# An antibody interface on a DUF2442 protein

A histidine, able both to pack and to hydrogen bond, stands among the charged strand residues of this site on the DUF2442 domain-containing protein from Ignavibacteria. The binder is an antibody Fv. Nothing was assayed: all structures and effects on binding are model predictions.

Target sequence: MPRLVSVKPNDSLKIFLRYEDGVEGHIDLSKTIDRNGFDELRDYSQFSKIYFDEHTDELCWPCGVRMCTNALYRQVSLLSLMNRLKISIDNV

Starting Fv: VH: QVHLQQSGAELMKPGASVKISCKATGYTFTRYAIEWVKQRPGHGLEWLGEIRPSNGDAHYNEKFKGKATFTTDTSSNTAYMQLSSLTSEDSAVYYCSREEYLDGSSYWGQGTSVTVSS VL: DIVMTQATPSIPVTPGESVSISCRSNKSLITFRGINLLYWFLQRPGQSPRLLIFRASSRASGVPDRFSGSGSGTAFTLRISRVEAADVGIYFCLQDAEFPETFGAGTKLELK

Structure prediction before any mutation:
């Protein structure tokens, strides 16, 4: 699995992810936050404190919420694949 | 050969709106974000934000929310930026760019001068 | 917002000299992978910015090896060996470590 290189939170409950293979994109976390009751993350001062735990390979927040970077890679890669498929169809 | 071609200079009155275009050639337009940058005479550069043509997702520098609006037209491979309620502080050169930060690819349009009459 | 500081607004040079341009940030620009998200651009008079250095120390395609970048974390340097007349212009640093992206105010390199 390609490794996460950088993460940038924004004020719309999205994180920008960039992986070493050039896969990148925004993931909207608002629904995940709603479904799982991660209410502290709606506050940008908490959301912006996202960090990477190099021992577990997870994205973490100080409040205790954690996310697998490989799962996030699959989400970003799916968006990238859908964009590629759209391009292929348009080029036919 | 990646190329970003911007629309020509604009002379505007206060209170008006202006729309700047950035036509992309030489690459698959929907694969990369287009960024917008402002440069006032004698000042530095300010990042206005970015738009992803594949889905229209835009992220703005908070300083310019409500001032700048980004759109794209994927059928013509063109990105647009609209500036609303123009004032003299909007007089600047505006650039579009396509950046790949990890591999060091960087492409800039030639700039579009907007002058708001004093 | 991360503040990028280029303390020297202008450096007069004679062709053949070597110069160094400083850039500092008020927060570390190094990722958890040890990558510095710091970039150097040159804007020649009447032209768009051109990328010179990415990730603090890597030269962009077509950039001569007399341009070199160094530094890490919060302090960075662009070195230009054997300055040529074509090197005149304004040099900007840029950070991409957090939104919004921010530039230094620039350092103008000008002939004596």
């Amino acid at each position: 699995m390609p490794r996460l290189v950088s993460v940038k939170p924004n004020d719309s409950l999205k994180i920008f992810l960039r992986y070493e293979d050039g896969v990148e994109g925004h993931i909207d976390l608002s629904k995940t936050i709603d479904r799982n009751g991660f209410d502290e993350l709606r506050d940008y001062s908490q959301f912006s404190k996202i960090y990477f735990d190099e021992h577990t390979d997870e994205l973490c927040w100080p409040c205790g919420v954690r996310m697998c970077t490989n799962a996030l890679y699959r989400q970003v890669s799916l968006l990238s694949l859908m964009n590629r498929l759209k391009i292929s169809i348009d080029n036919v | 050969q990646v190329h970003l071609q911007q629309s020509g200079a604009e002379l505007m009155k206060p209170g008006a709106s202006v729309k700047i275009s950035c036509k992309a050639t030489g690459y698959t337009f929907t694969r990369y974000a287009i960024e917008w940058v402002k440069q006032r005479p004698g000042h530095g550069l300010e990042w206005l934000g970015e738009i992803r043509p594949s889905n229209g997702d835009a992220h703005y520098n908070e300083k310019f929310k409500g001032k700048a609006t980004f759109t794209t037209d994927t059928s013509s491979n063109t990105a647009y930026m609209q500036l609303s309620s123009l004032t003299s502080e909007d007089s600047a050169v505006y650039y579009c760019s396509r950046e790949e930060y990890l591999d060091g690819s960087s492409y800039w349009g030639q700039g579009t001068s907007v002058t708001v009459s004093s | 917002d991360i503040v990028m500081t280029q303390a020297t607004p202008s450096i007069p040079v004679t062709p053949g000299e070597s110069v160094s341009i400083s850039c500092r940030s008020n927060k570390s620009l190094i990722t958890f992978r040890g990558i510095n998200l710091l970039y150097w651009f040159l804007q020649r008079p009447g032209q768009s910015p051109r990328l010179l250095i990415f990730r603090a120390s890597s030269r962009a395609s077509g950039v001569p090896d007399r341009f070199s970048g160094s530094g890490s974390g919060t302090a960075f340097t662009l070195r230009i060996s054997r300055v040529e007349a074509a090197d005149v212009g304004i040099y900007f640093c840029l950070q991409d470590a957090e939104f919004p992206e921010t530039f230094g105010a620039g350092t103008k390199l000008e002939l004596k």

Binder residues are marked HC (heavy chain) or LC (light chain), and unmarked residues belong to the target. Numbering is sequential along each chain.

## The strands and their flanks

The first design is HC R52I + LC I35L + LC E98N. Initially, HC R52 in CDR-H2 forms a salt bridge with E24, LC I35 rests on V5, and LC E98 grazes K8. In a word, predicted binding is worse. HC I52 packs against H26, which LC F99 leaves, while the mutated LC positions keep their contacts. The lost salt bridge is a plausible cause.

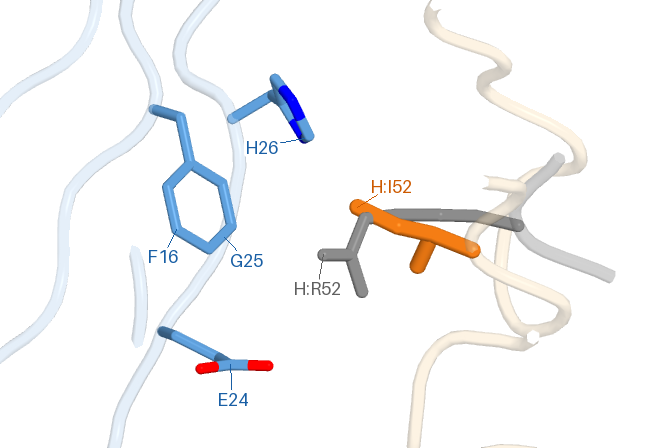
HC R52I near F16, E24 and H26, with the old side chain gray, the new one orange and target residues blue. These views use one predicted model apiece and draw its polar contacts as dashes; only those that persist from model to model count as bonds in the text.

Again from the start, HC L102M + LC F32D + LC D96E alters a leucine against R18, a ring on L4, V5, S6 and F52, and an aspartate paired with K8 and R18. The variant shows far poorer predicted binding. No reliable pose emerges, perhaps because a carboxylate suits the ring's largely nonpolar patch badly.

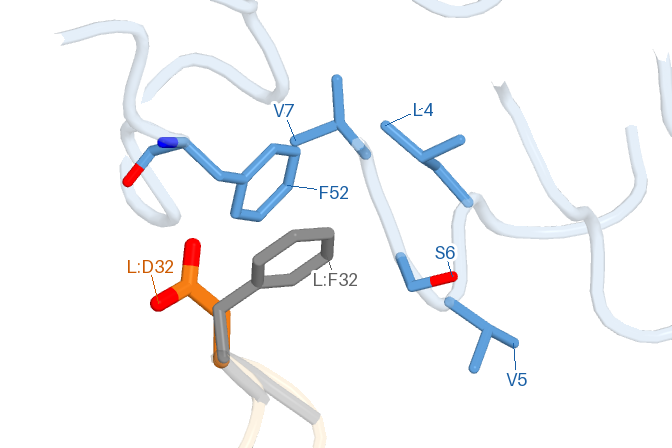
LC F32D laid onto the earlier pose, beside L4, V5 and F52.

HC T30A + HC Y101F + LC F32W changes the same CDR-L1 ring, along with HC residues lying against I87 and R18, respectively. For this combination, predicted binding is higher, and it becomes the best design so far. LC W32 keeps the ring's contacts, reaches V7 and E54, and hydrogen bonds to the L4 backbone. HC A30 stays on I87, while HC F101 only brushes R18. The indole, with its broader face and NH donor, probably helps, although its effect is not isolated.

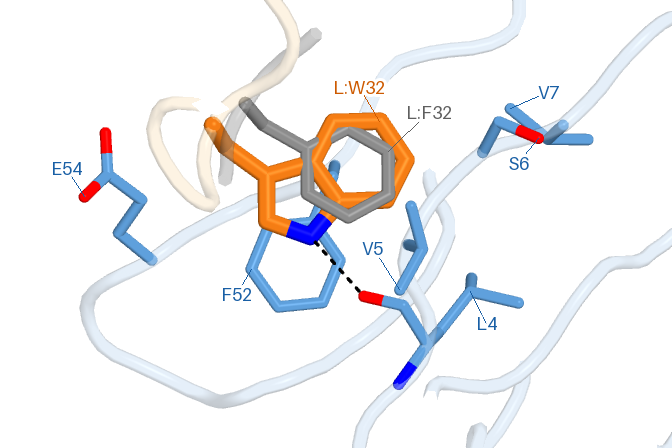
LC F32W with L4, V5, V7, F52 and E54.

## The light-chain loops

On this new background, LC W32L + LC F99Q replaces that indole and the CDR-L3 ring lying on K8, F16 and H26. In short, the prediction is much worse. The complex cannot be placed with confidence, and the loss of aromatic surface from both loops may be why.

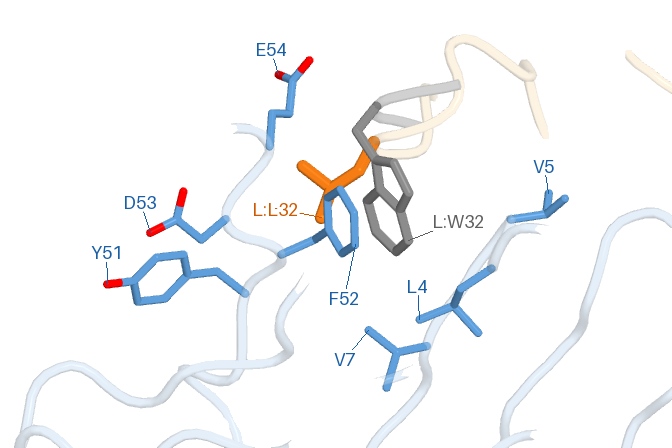
LC W32L laid onto the earlier pose, near L4, V7 and F52.

LC W32I + LC F99Q removes the same rings from their F52 and F16 patches, this time with a β-branched residue in CDR-L1. This variant also shows far poorer predicted binding. Its pose is uncertain, and since both designs contain LC F99Q, neither reveals the cost of the aliphatic residue alone.

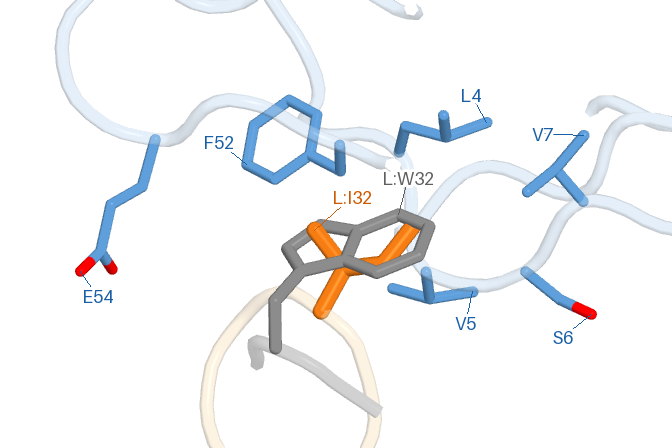
LC W32I beside L4, V5, F52 and E54.

LC D96G + LC F99L + LC E101Q changes the CDR-L3 aspartate that bridges K8 and R18, the ring on F16, and a glutamate at the edge of K8. For this set, modelled binding is much lower. No dependable pose results. Removing acids opposite basic residues, while also losing the ring, plausibly weakens the loop's hold.

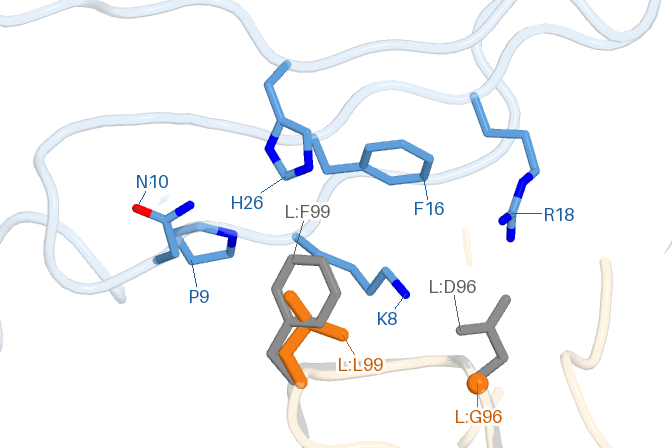
LC F99L + LC D96G laid onto the earlier pose, with K8, F16, R18 and H26.

HC F101D + LC F99H replaces the ring skimming R18 and the ring against K8, F16 and H26. Put briefly, the computed result is far worse. The pose is unresolved, so contacts cannot explain this, though the more polar histidine may be a poor partner for F16.

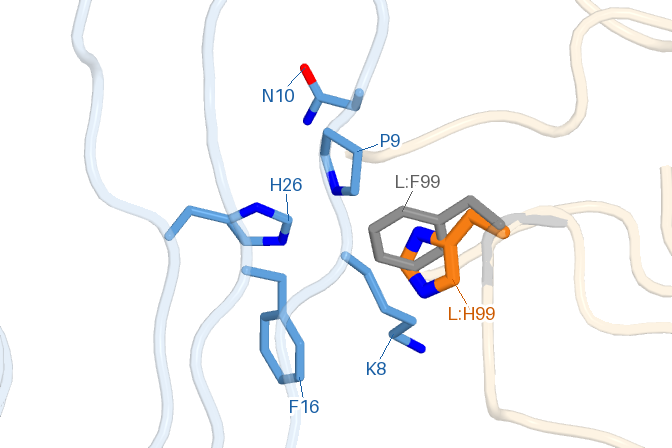
LC F99H laid onto the earlier pose, near K8, F16 and H26.

## The heavy chain and the helix

In HC R31D + HC N55D, the outgoing CDR-H1 arginine lies against the like-charged R84, and the CDR-H2 asparagine scarcely reaches N83. The variant shows much better predicted binding and is carried forward as the best design so far. HC D31 forms a salt bridge with R84. HC D55 packs against H26, hydrogen bonds to its side chain and backbone, and makes a backbone hydrogen bond to N83. Nearby, HC S54 gains contact with S80 and HC H59 bonds to K14, although HC E50 loses its bond to H26. Turning repulsion into attraction and securing CDR-H2 may both contribute.

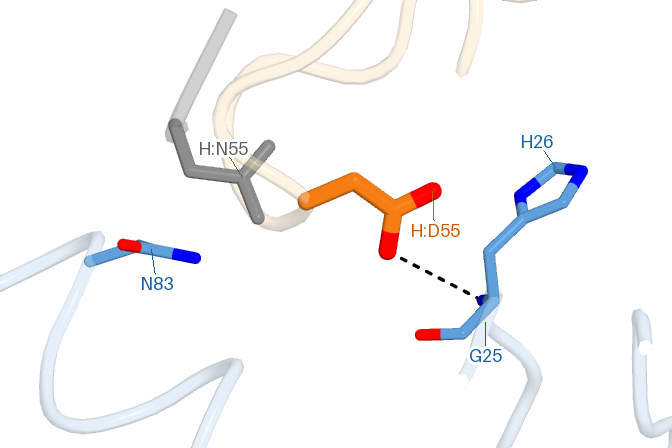
HC N55D with G25, H26 and N83, the old binder laid onto the new pose.

HC P53W + LC W32F changes a proline in marginal contact with N83 and I87, and the indole bonded to L4. For this pair, predicted binding is lower. HC W53 finds no stable partner, LC F32 gives up V7, E54 and the L4 hydrogen bond, and the R84 salt bridge disappears. Either the smaller ring or a disturbed CDR-H2 could be responsible.

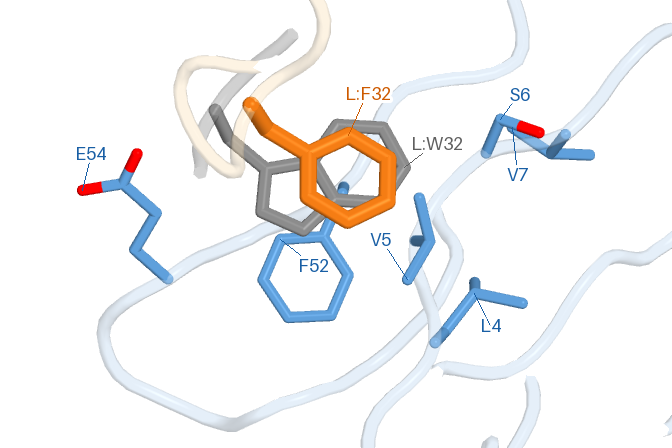
LC W32F with L4, V7, F52 and E54.

## Across the strand surface

HC L102M + LC F99Y alters a CDR-H3 leucine just touching E20, D21 and G22, and the ring on K8, N10, F16 and H26. Summed up, the prediction is much worse. HC M102 reaches V5 and R18, and LC Y99 hydrogen bonds to H26, but HC S54 loses its S80 packing and backbone bond to N83. The new contacts may come at the expense of the fit of CDR-H2.

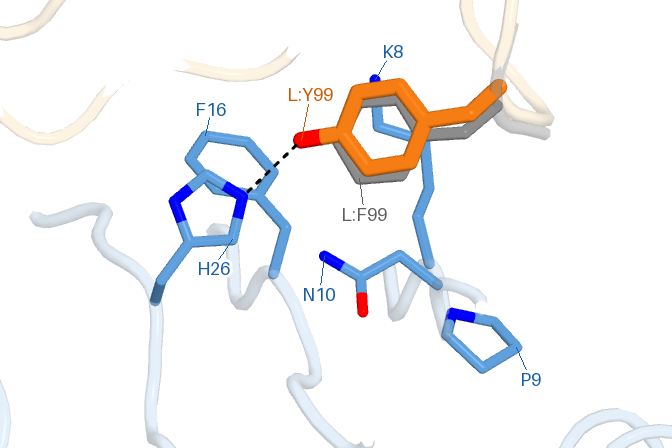
LC F99Y among K8, N10, F16 and H26.

LC R33A + LC F99M changes that ring again, with an arginine that bonds to the L4 backbone and lies against V5 and the like-charged R3. The variant shows far poorer computed binding. Both replacements make only glancing contact, which suggests that any relief of repulsion fails to repay the lost packing.

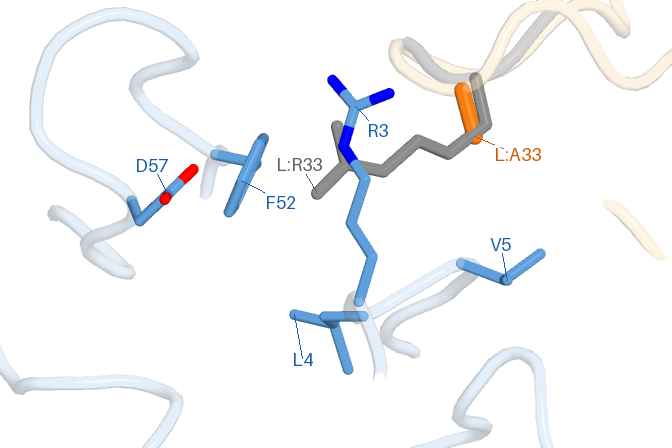
LC R33A near R3, L4, V5 and D57.

## The helix and the strand edge

HC D31R + HC S54A + LC W32F replaces the partner of R84, a serine contacting S80, N83 and R84, and the indole on the L4 patch. For these mutations, expected binding is much lower. Positive charge again faces R84, the LC ring covers less surface, and HC D55 loses its hydrogen bonds, although HC A54 rests on N83. The reversions probably undo earlier gains, but the serine's share is unknown.

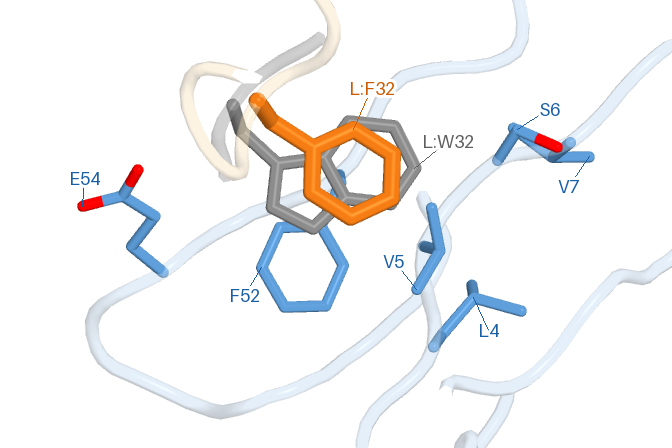
LC W32F beside L4, V5, S6 and F52.

HC D31E + LC T31V + LC A97G alters the acid paired with R84, a threonine bonded to the V5 backbone, and an alanine grazing V7 and K8. In brief, the modelled outcome is far worse. There is no trustworthy pose. Valine lacks threonine's hydroxyl and glycine can loosen a loop, so either might contribute.

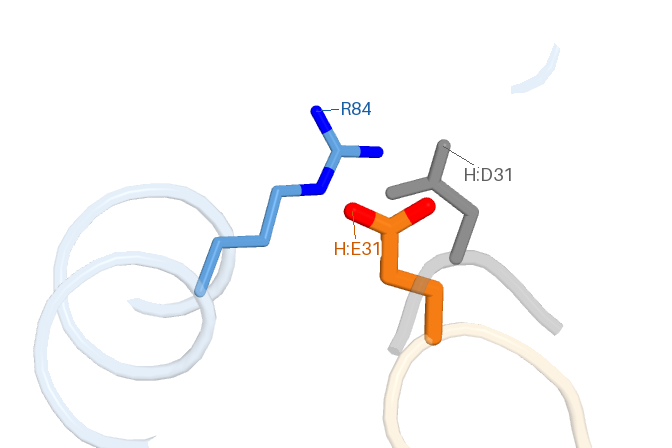
HC D31E opposite R84.

## The charged strand residues

HC D57E + LC E98I + LC E101S lengthens the acid paired with K14 and replaces glutamates on the fringe of K8. The variant shows much poorer predicted binding. HC E57 keeps K14 and adds N10 and H26, but the new LC residues make no lasting contact, the pose shifts, and the R84 salt bridge is lost. Local gains seem not to offset the displacement.

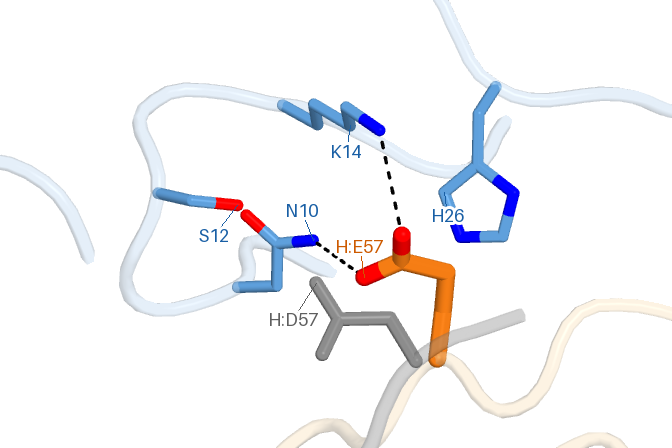
HC D57E with N10, K14 and H26, the old binder laid onto the new pose.

HC R52S + LC R33V + LC L37I changes the partner of E24, the arginine bonded to L4, and a leucine brushing S6 and R18. For this design, computed binding is far lower. HC S52 has no steady partner, LC V33 retains only V5, and LC I37 remains peripheral. Shortening the arginines probably removes useful polar anchors.

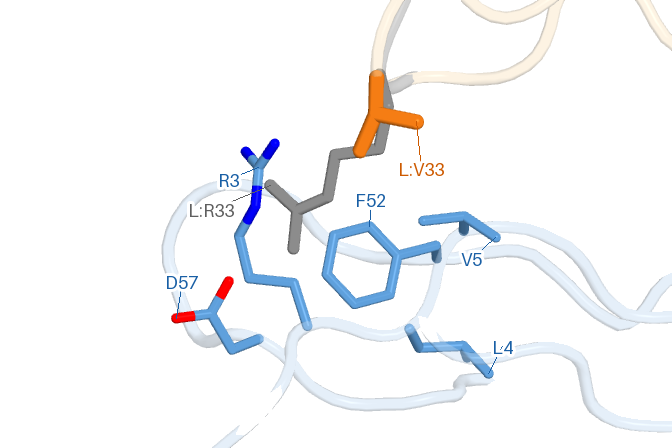
LC R33V near R3, L4 and V5.

HC D31E + HC F101I + HC L102Y alters the acid at R84, a ring that now rests on V5 and R18, and the leucine skirting E20 to G22. In a word, predicted binding is worse. HC E31 keeps its salt bridge, and HC Y102 takes over the packing that HC I101 gives up. HC R52, however, loses E24, which may account for the decline.

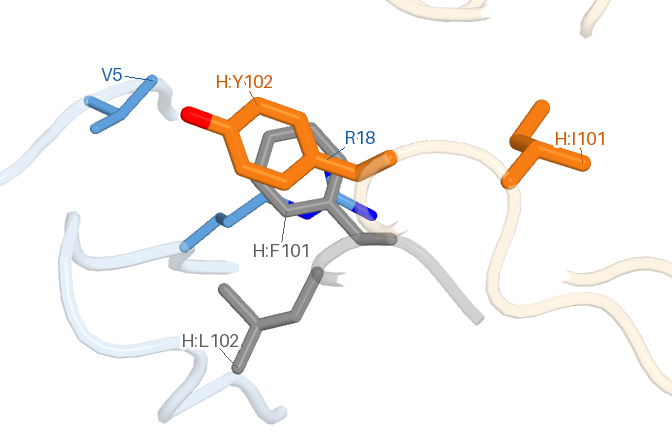
HC L102Y + HC F101I with V5 and R18, the old binder laid onto the new pose.

## What the target asks of a binder

The best design overall carries HC T30A + HC R31D + HC N55D + HC Y101F + LC F32W. It is predicted to bind far better than the start, with a confidently modelled interface.

Its sequence: VH: QVHLQQSGAELMKPGASVKISCKATGYTFADYAIEWVKQRPGHGLEWLGEIRPSDGDAHYNEKFKGKATFTTDTSSNTAYMQLSSLTSEDSAVYYCSREEFLDGSSYWGQGTSVTVSS VL: DIVMTQATPSIPVTPGESVSISCRSNKSLITWRGINLLYWFLQRPGQSPRLLIFRASSRASGVPDRFSGSGSGTAFTLRISRVEAADVGIYFCLQDAEFPETFGAGTKLELK

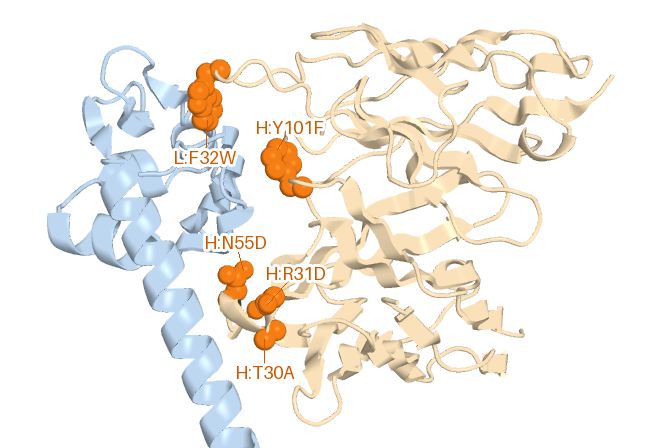
The whole final complex, with the target pale blue, the binder pale orange and side chains that differ from the start as orange spheres.

Because every design combines mutations, preferences at single positions remain inferences. On the light chain, the predictions favor LC W32 on the patch around L4 and F52, flanked by the backbone-bonding LC T31 and LC R33. They also favor LC D96 between K8 and R18, and the plain aromatic ring of LC F99 against F16 and H26; every design replacing that ring fares far worse. On the heavy chain, they favor short acids and matched charges: HC D31 at R84, HC D55 at H26, HC D57 at K14 and HC R52 at E24, with the small, polar HC S54 against the helix.

The predictions argue against placing positive charge opposite R84, shrinking the LC rings, or shortening the anchoring arginines. They also caution against bulkier side chains that gain a local contact while loosening the hold of CDR-H2 on the helix.